User: What surface does this nanobody cover on lipid A biosynthesis lauroyl acyltransferase from Xanthomonadaceae?

Target: MLAPISKVAGAVYWSVSAESRQIILDNLSLCFPELSERARVDMGRASLAQAVLGYLEKGRWWFGDASTQPCVVDGLEHLQQLTSAGRGVLLLGFHFSDMETAVQLLNERIPLCAMYMRRPNPLVDAASRRSRGRRQLTMIERSDVRGVLSALRDGAVMWFAPDQEYRDRNQVPAPFFGMVLNTLSSATRLVKLSGAAVVAFTHHRERDGCRISLSPPLEGFGEDPAADAMRVNRILEEAIRRNPSAYFWINRRLRGHSVAAQA

Starting nanobody: EVQLVESGGGVVQPGGSLRLSCAASGFTIRGFMNYWYRQAAGIERELIASILRKGTTLYVDSVKGRFTISRDNSENTMYLQMNSLRAEDTGLYYCAAVGGLSGEPPARLYWGQGTLVTVSS

In silico complex, binder last:
């Protein structure tokens, strides 16, 4: 039922919001310059419909029963082995439209906690925190570095998504789709100080459910912020290329890019 | 075999206090991550409190400052102290545990059967 509604709502949204349309098309032009303009428009329309679906699914999880979806988890044993060893896990996630569903379904297998950021509008931030209090996972403010480190040292599986525009001093330039972007480098420090393992967490919708993929621990993570940021961007780029319309393109992260020498 | 058995549920007036217990058998709770969930009628179970392997505690916003999770390794028991109870705290309360050092028992979510808490005037 949600998918037909989201397609209609997404089409209306595309038609009435020139700002969102332009943000999406600008981002797709930067990441997929090889596609025709028509192909990028088609991808943009699909991505907005999926973004609306993601918002509807988020509401369903916060205020309804969403646990009826089937879910295949590839690589759950990687997470289980780390947890059995008493090791905390930094779970690298990204803002795809099925993110809330994937997080909640994984949380049913192994409880997660997540970092969150205060919203700039105090009323929106307060409302967001009240709504999130109905979730099945605990939240730690991202600025509470000691709390985050304590949880990771103490075995937490912590969801972390570095792929949006953040006001944060801990960023390094790293390649992304042939551009150079300021990319969060805080994961390196968190891993080094906590001893946590890093596991890539990707996912996609299937016709009759959700499929989650958990990588083996990423070896060597925690030593070099520039190398780590490059790895994070490469993992995201690969996930985007597998399912580009599922990514949340309504973001301004790419606005501050530097054009790398494209050979 | 891993078993978790909750107790201590009951009827309490708004503003009152209640302490839930979760007795573990088939493993020692030392070194486990332990959790309390609650389930109101018609809603999915929600995580409300966590105590991690070395004692770090985490709470959802709706219970912070009112609820305290703890455990007693000598009694192999986990607790939830609930103060300043409200009508919206009514529900079935479950304890859960994940993990064991060196994979014994295997890291997965183990559940209790639940204990009912009713907050009413």
């Amino acid at each position: 039922m949600l998918a037909p509604i989201s397609k209609v709502a997404g089409a209306v949204y595309w038609s009435v919001s020139a700002e969102s349309r332009q943000i999406i098309l600008d981002n797709l032009s930067l990441c997929f310059p090889e596609l025709s303009e028509r192909a990028r428009v088609d991808m943009g329309r699909a991505s907005l419909a999926q973004a609306v679906l993601g918002y509807l699914e988020k509401g369903r999880w916060w205020f309804g029963d969403a646990s009826t979806q089937p879910c295949v988890v590839d690589g759950l044993e990687h997470l289980q082995q780390l947890t059995s060893a008493g090791r905390g896990v930094l779970l690298l996630g990204f803002h795809f439209s099925d993110m809330e569903t994937a997080v909640q379904l994984l949380n049913e297998r192994i409880p997660l906690c997540a970092m969150y950021m205060r919203r700039p509008n105090p009323l929106v931030d307060a409302a967001s925190r009240r709504s999130r209090g109905r979730r099945q996972l605990t939240m730690i403010e991202r600025s509470d570095v000691r709390g985050v480190l304590s949880a990771l040292r103490d075995g937490a599986v912590m969801w972390f998504a570095p792929d949006q525009e953040y006001r944060d001093r801990n960023q390094v330039p790293a390649p992304f789709f042939g551009m150079v972007l300021n990319t969060l480098s805080s994961a390196t420090r968190l891993v080094k100080l906590s001893g946590a393992a890093v596991v890539a967490f990707t996912h996609h919708r299937e016709r009759d459910g959700c499929r989650i993929s958990l990588s083996p621990p990423l070896e060597g993570f925690g030593e070099d912020p520039a190398a780590d940021a490059m790895r994070v961007n490469r993992i995201l780029e690969e996930a985007i290329r597998r399912n580009p319309s599922a990514y949340f393109w309504i973001n301004r992260r790419l606005r501050g890019h530097s054009v790398a020498a494209q050979a | 075999e891993v078993q978790l058995v909750e107790s201590g549920g009951g009827v309490v007036q708004p503003g009152g206090s209640l302490r839930l217990s979760c007795a573990a058998s088939g493993f020692t709770i030392r070194g486990f991550m332990n959790y309390w969930y609650r389930q109101a009628a018609g809603i999915e179970r929600e995580l409300i409190a966590s105590i991690l392997r070395k004692g770090t505690t985490l709470y959802v916003d709706s219970v912070k400052g009112r609820f305290t999770i703890s455990r007693d390794n000598s009694e192999n028991t986990m607790y939830l102290q609930m103060n300043s109870l409200r009508a919206e705290d009514t529900g079935l309360y479950y304890c859960a545990a994940v993990g064991g050092l060196s994979g014994e028992p295997p890291a997965r979510l183990y559940w209790g059967q639940g204990t009912l808490v009713t907050v009413s005037s």

Advisor: It covers a patch of helices, strands and loops. With each chain numbered sequentially, the binder's CDR2 loop gathers around target Ser150, Ala151 and Asp154, while CDR3 meets the helix carrying target Gln80, Thr83 and Ser84. Other binder residues rest on target Pro111, Thr138 and Ile140. All structures here are computed, and each change's effect is inferred from a prediction of the interface rather than measured.

User: What does Arg53→His do in the binder's CDR2?

Advisor: Predicted affinity falls sharply. Arg53 hydrogen-bonds to the backbone of target Thr83, lies against Gly86 and pairs backbone to backbone with Asp154. The mutant has no reliable pose. Histidine may be too short to reach Thr83, a link this design may depend on.

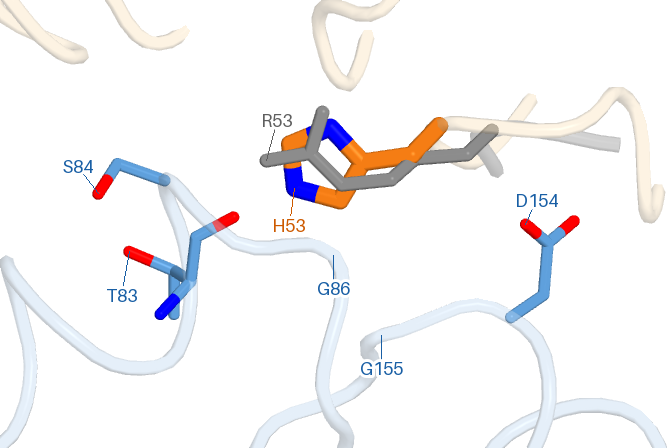
Arg53→His with target Thr83, Gly86 and Asp154, showing the old side chain in gray, the new one in orange and target residues in blue. Only one of the repeated predictions is pictured each time, with dashes for its possible hydrogen bonds; only those that persist from model to model count as bonds in the text.

User: And Gly100→Ser in CDR3?

Advisor: This change is expected to enhance affinity. Glycine only grazes target Ser84, whereas serine brings a hydroxyl and hydrogen-bonds to it. Binder Pro106 also gains contact with target Gln80, and binder Ala107 adds backbone hydrogen bonds to Gln80 and Ser84, suggesting that the loop settles against the helix. This mutant becomes the working design.

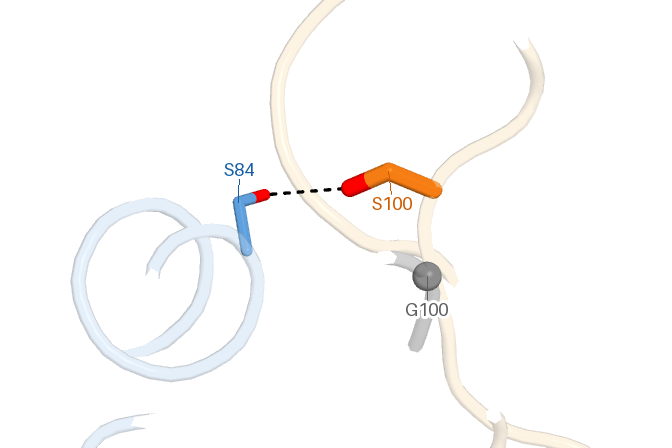
Gly100→Ser beside target Ser84.

User: What about Thr56→Tyr in CDR2?

Advisor: Predicted affinity is much lower. Thr56 hydrogen-bonds to both Ser150 and Asp154 of the target. The mutant cannot be placed with confidence, but tyrosine holds its hydroxyl beyond a bulky ring, probably too far out to keep those bonds.

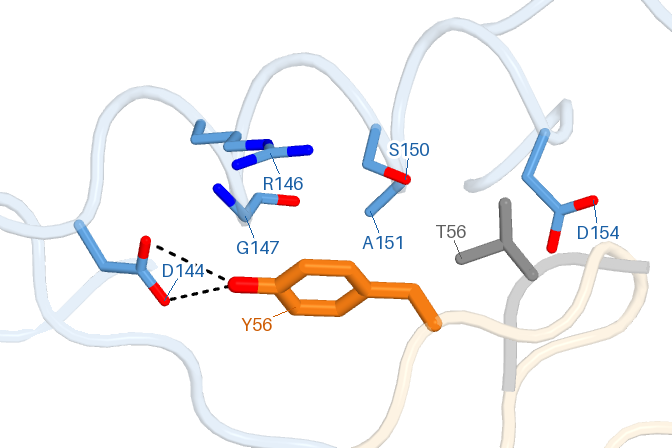
Thr56→Tyr near target Ser150, Ala151 and Asp154.

User: How does Leu52→Lys fare in the same loop?

Advisor: It underperforms badly in silico. Leu52 nestles against target Ala151, Asp154 and Ala156, and no dependable complex emerges with lysine. Although the aspartate offers an opposite charge, the alanines likely make this a poor place to bury an ammonium group.

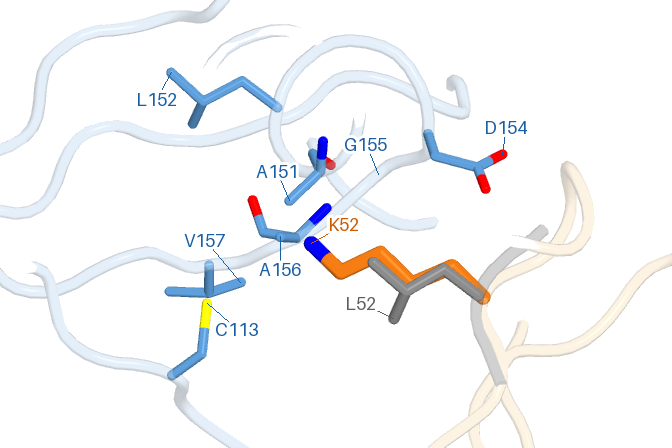
Leu52→Lys laid onto the working design's pose, with target Ala151, Asp154 and Ala156.

User: What if that side chain is removed, with Leu52→Gly?

Advisor: Predicted affinity falls steeply, and the binding mode becomes uncertain. Glycine has nothing to cover the target's alanines with, and its flexibility may also loosen CDR2.

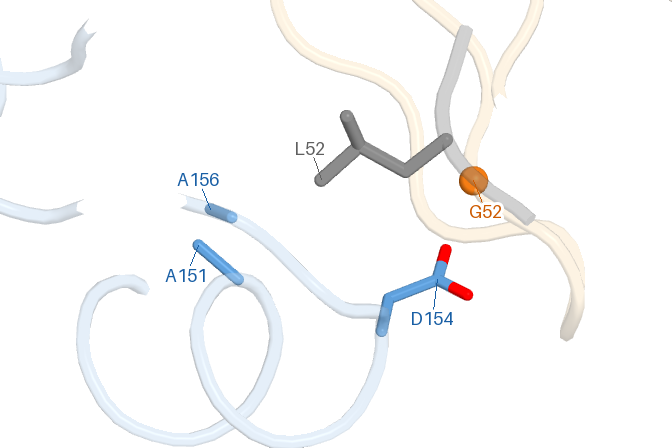
Leu52→Gly with target Ala151, Asp154 and Ala156.

User: What happens with Arg53→Lys?

Advisor: Predicted affinity is lower. Lysine keeps a backbone hydrogen bond to target Asp154 but loses arginine's bond to Thr83 and its contact with Gly86. Since both side chains are positive, arginine's reach and broad hydrogen-bonding head appear to offer something beyond charge.

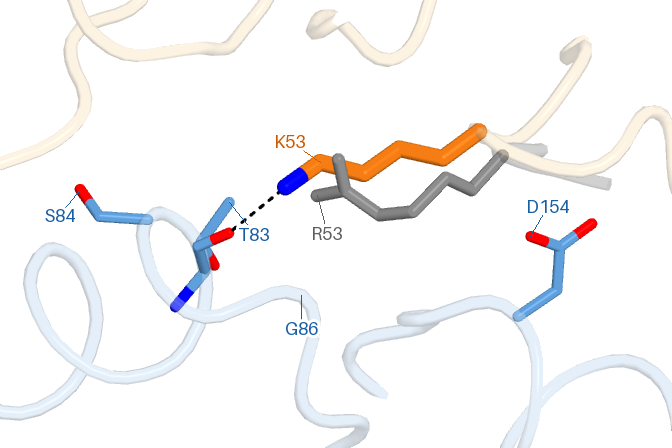
Arg53→Lys with target Thr83, Gly86 and Asp154.

User: And Tyr59→Thr, at the end of CDR2?

Advisor: This is expected to reduce affinity greatly. Tyr59 only brushes target Thr138, and the mutant has no trustworthy pose, so the contacts do not explain the loss. The ring might support the nanobody's own structure.

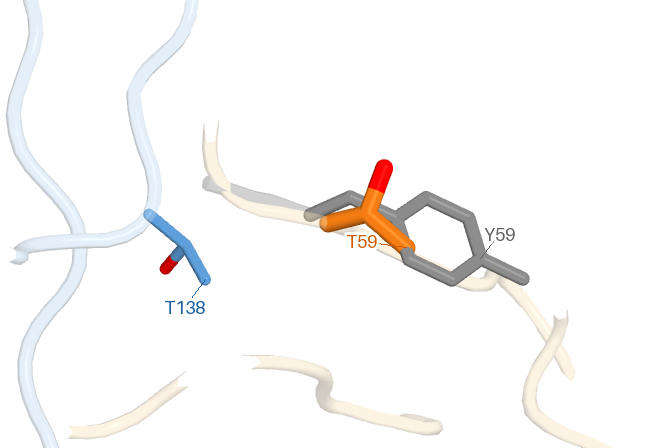
Tyr59→Thr overlaid on the working design's pose, beside target Thr138.

User: What does the isomer swap Leu52→Ile give?

Advisor: It gives far lower predicted affinity. Leucine's fit against target Ala151, Asp154 and Ala156 gives way to an uncertain pose. Isoleucine is similarly hydrophobic but branches closer to the backbone, which suggests that shape matters here.

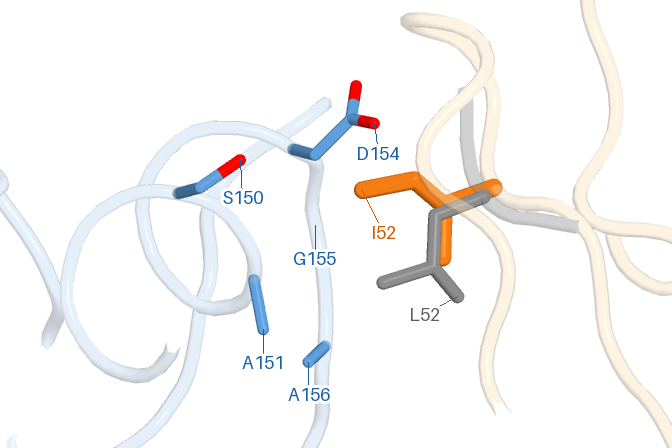
Leu52→Ile laid onto the working design's pose, with target Ala151, Asp154 and Ala156.

User: How about Val98→Leu in CDR3?

Advisor: The mutant outperforms the working design in silico. Valine touches target Pro111, while the longer leucine rests on Thr83 instead. That reach toward the helix may be what helps, even though binder Glu46 loses contact with target Gln136. Leu98 joins Ser100 in the working design.

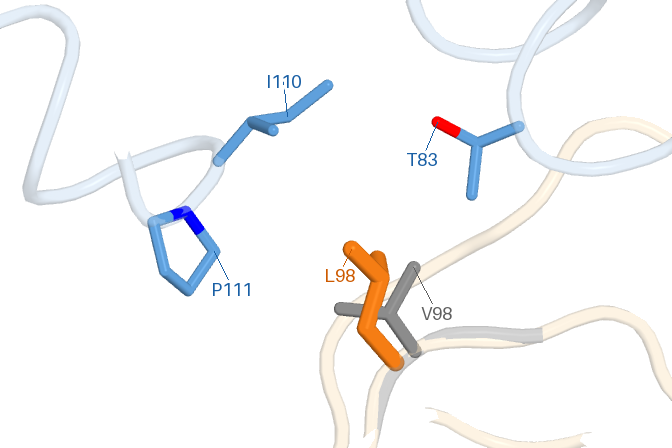
Val98→Leu with target Thr83, Ile110 and Pro111.

User: What does Leu52→Arg do?

Advisor: Predicted affinity falls a long way, and no convincing pose remains. A long, charged side chain probably cannot sit where leucine meets target Ala151 and Ala156, whatever attraction Asp154 offers.

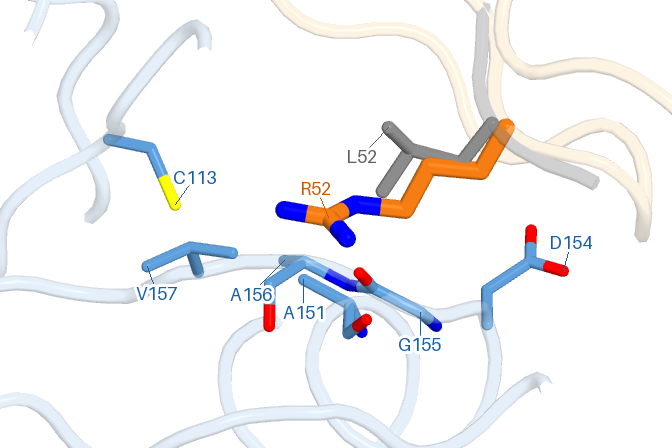
Leu52→Arg overlaid on the working design's pose, with target Ala151, Asp154 and Ala156.

User: And Lys54→His in CDR2?

Advisor: It underperforms by a wide margin in silico. Lys54 lies against target Asp154 and hydrogen-bonds to it through the binder's backbone. The mutant's placement is unresolved. Histidine, mostly uncharged at neutral pH, may weaken attraction to the aspartate or disturb the turn around it.

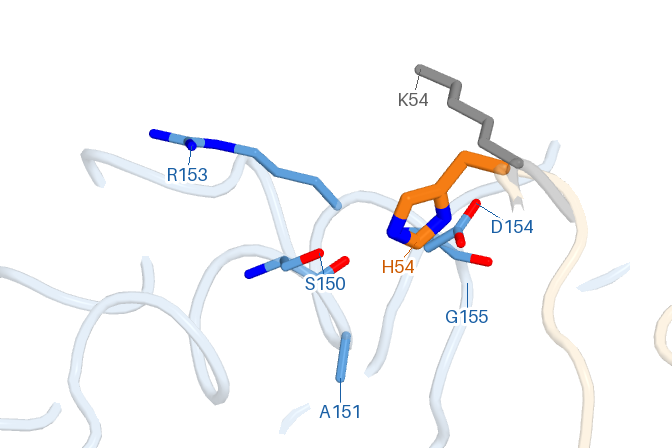
Lys54→His laid onto the working design's pose, near target Arg153, Asp154 and Gly155.

User: What does Arg53→His do in the current working design?

Advisor: Predicted affinity is essentially unchanged, and Arg53 stays. Here arginine already lacks its bond to target Thr83. Histidine preserves the Gly86 contact and the backbone pairing with Asp154, and also leans on that aspartate. Binder Gly55 loses its hydrogen bond to Asp154, while binder Glu46 gains contact with target Arg135.

The same change is very costly in the starting design. With Ser100 and Leu98 present, CDR3 may hold the helix well enough to make arginine less necessary, though their separate roles in this tolerance are unknown.

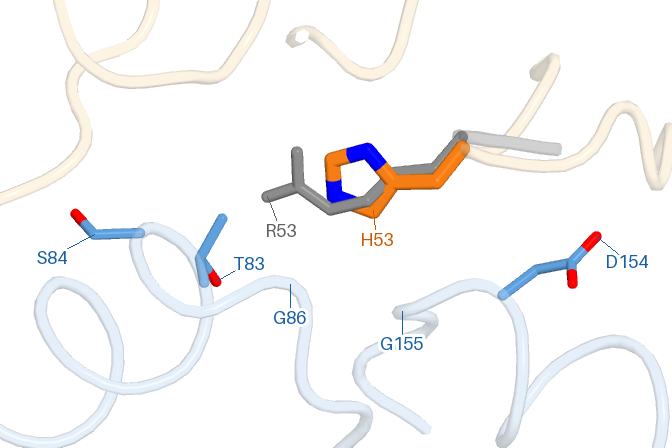
Arg53→His with target Thr83, Gly86, Asp154 and Gly155.

User: How does Pro106→Leu fare in CDR3?

Advisor: Predicted affinity rises. Proline touches only target Gln80, while leucine spans Glu77, Gln80 and Gln81, plausibly covering the carbon stems of these polar side chains. Backbone hydrogen bonds shift too: binder Pro105 gains one to target Ser84, and binder Ala107 trades one to Ser84 for one to Gln80. The working design takes up Leu106.

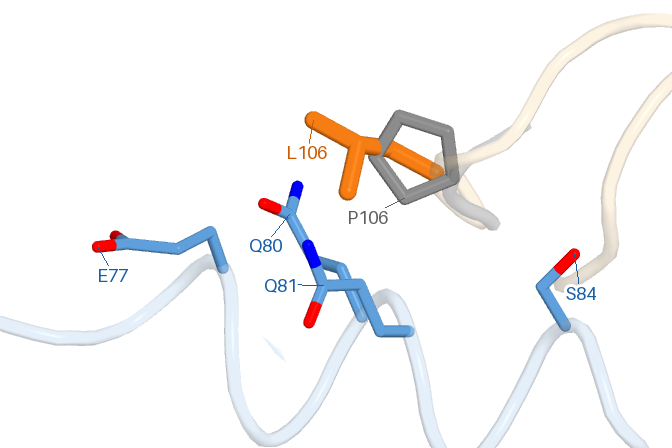
Pro106→Leu with target Glu77, Gln80, Gln81 and Ser84.

User: What about Leu52→Glu?

Advisor: This change is expected to reduce affinity severely, and it leaves no reliable pose. It would put a negative charge where leucine meets target Ala151, Ala156 and Asp154, likely adding repulsion from the aspartate to the cost of burial.

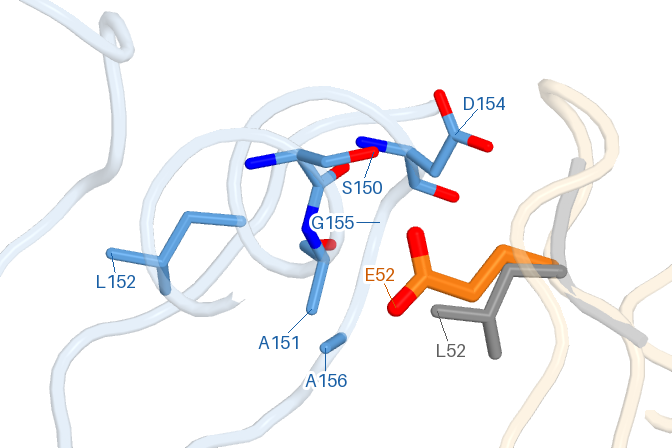
Leu52→Glu overlaid on the working design's pose, with target Ala151, Asp154 and Ala156.

User: And Leu106→Thr?

Advisor: Predicted affinity holds about level, so Leu106 stays. Threonine keeps the contact with target Gln80 but not those with Glu77 and Gln81, and binder Ala107 loses packing and a backbone hydrogen bond to Gln80. The contacts do not explain why this costs so little, and they cast doubt on wider coverage as the reason for leucine's advantage. Relief from proline's backbone constraint may contribute instead.

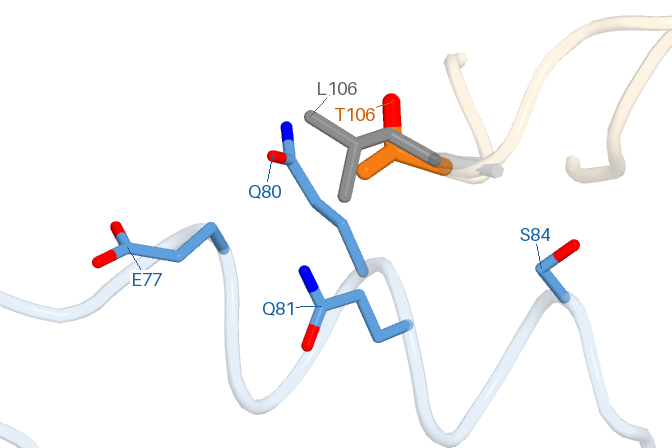
Leu106→Thr with target Glu77, Gln80, Gln81 and Ser84.

User: Which design ranks highest overall?

Advisor: The one combining Gly100→Ser, Val98→Leu and Pro106→Leu, all in CDR3. Its predicted affinity is far higher than the starting design's, and its interface is modelled with confidence.

Final nanobody: EVQLVESGGGVVQPGGSLRLSCAASGFTIRGFMNYWYRQAAGIERELIASILRKGTTLYVDSVKGRFTISRDNSENTMYLQMNSLRAEDTGLYYCAALGSLSGEPLARLYWGQGTLVTVSS

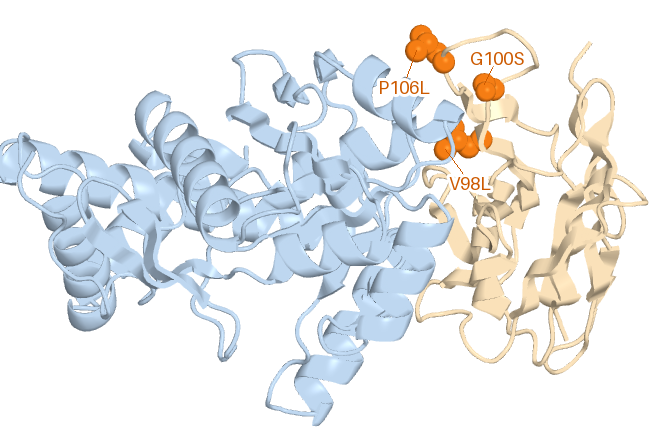
The whole final complex, with the target in pale blue, the binder in pale orange and side chains that differ from the start as orange spheres.

User: What does this target want from a binder?

Advisor: The predictions favor a closely fitted CDR2 around target Asp154. That means leucine at binder position 52 against target Ala151 and Ala156, a small hydroxyl-bearing threonine at 56 for target Ser150 and Asp154, and lysine rather than histidine at 54. Arginine is the safest choice at 53, although histidine matches it once Ser100 and Leu98 are present.

Along the target helix from Glu77 to Ser84, they favor leucine's reach at binder position 98 and a small hydrogen-bonding serine at 100, with either leucine or threonine at 106. In the final model, binder Tyr35 and Leu109 also cover target Pro111, binder Leu58 rests on target Cys113, Thr138 and Ile140, and binder Asp61 forms a salt bridge with target Arg129, though no mutant tests these.

In the binder, the predictions argue against charge, glycine or isoleucine's branching at 52, lysine at 53 and a bulky ring at 56. They also favor keeping Tyr59 over threonine, however little it touches the target.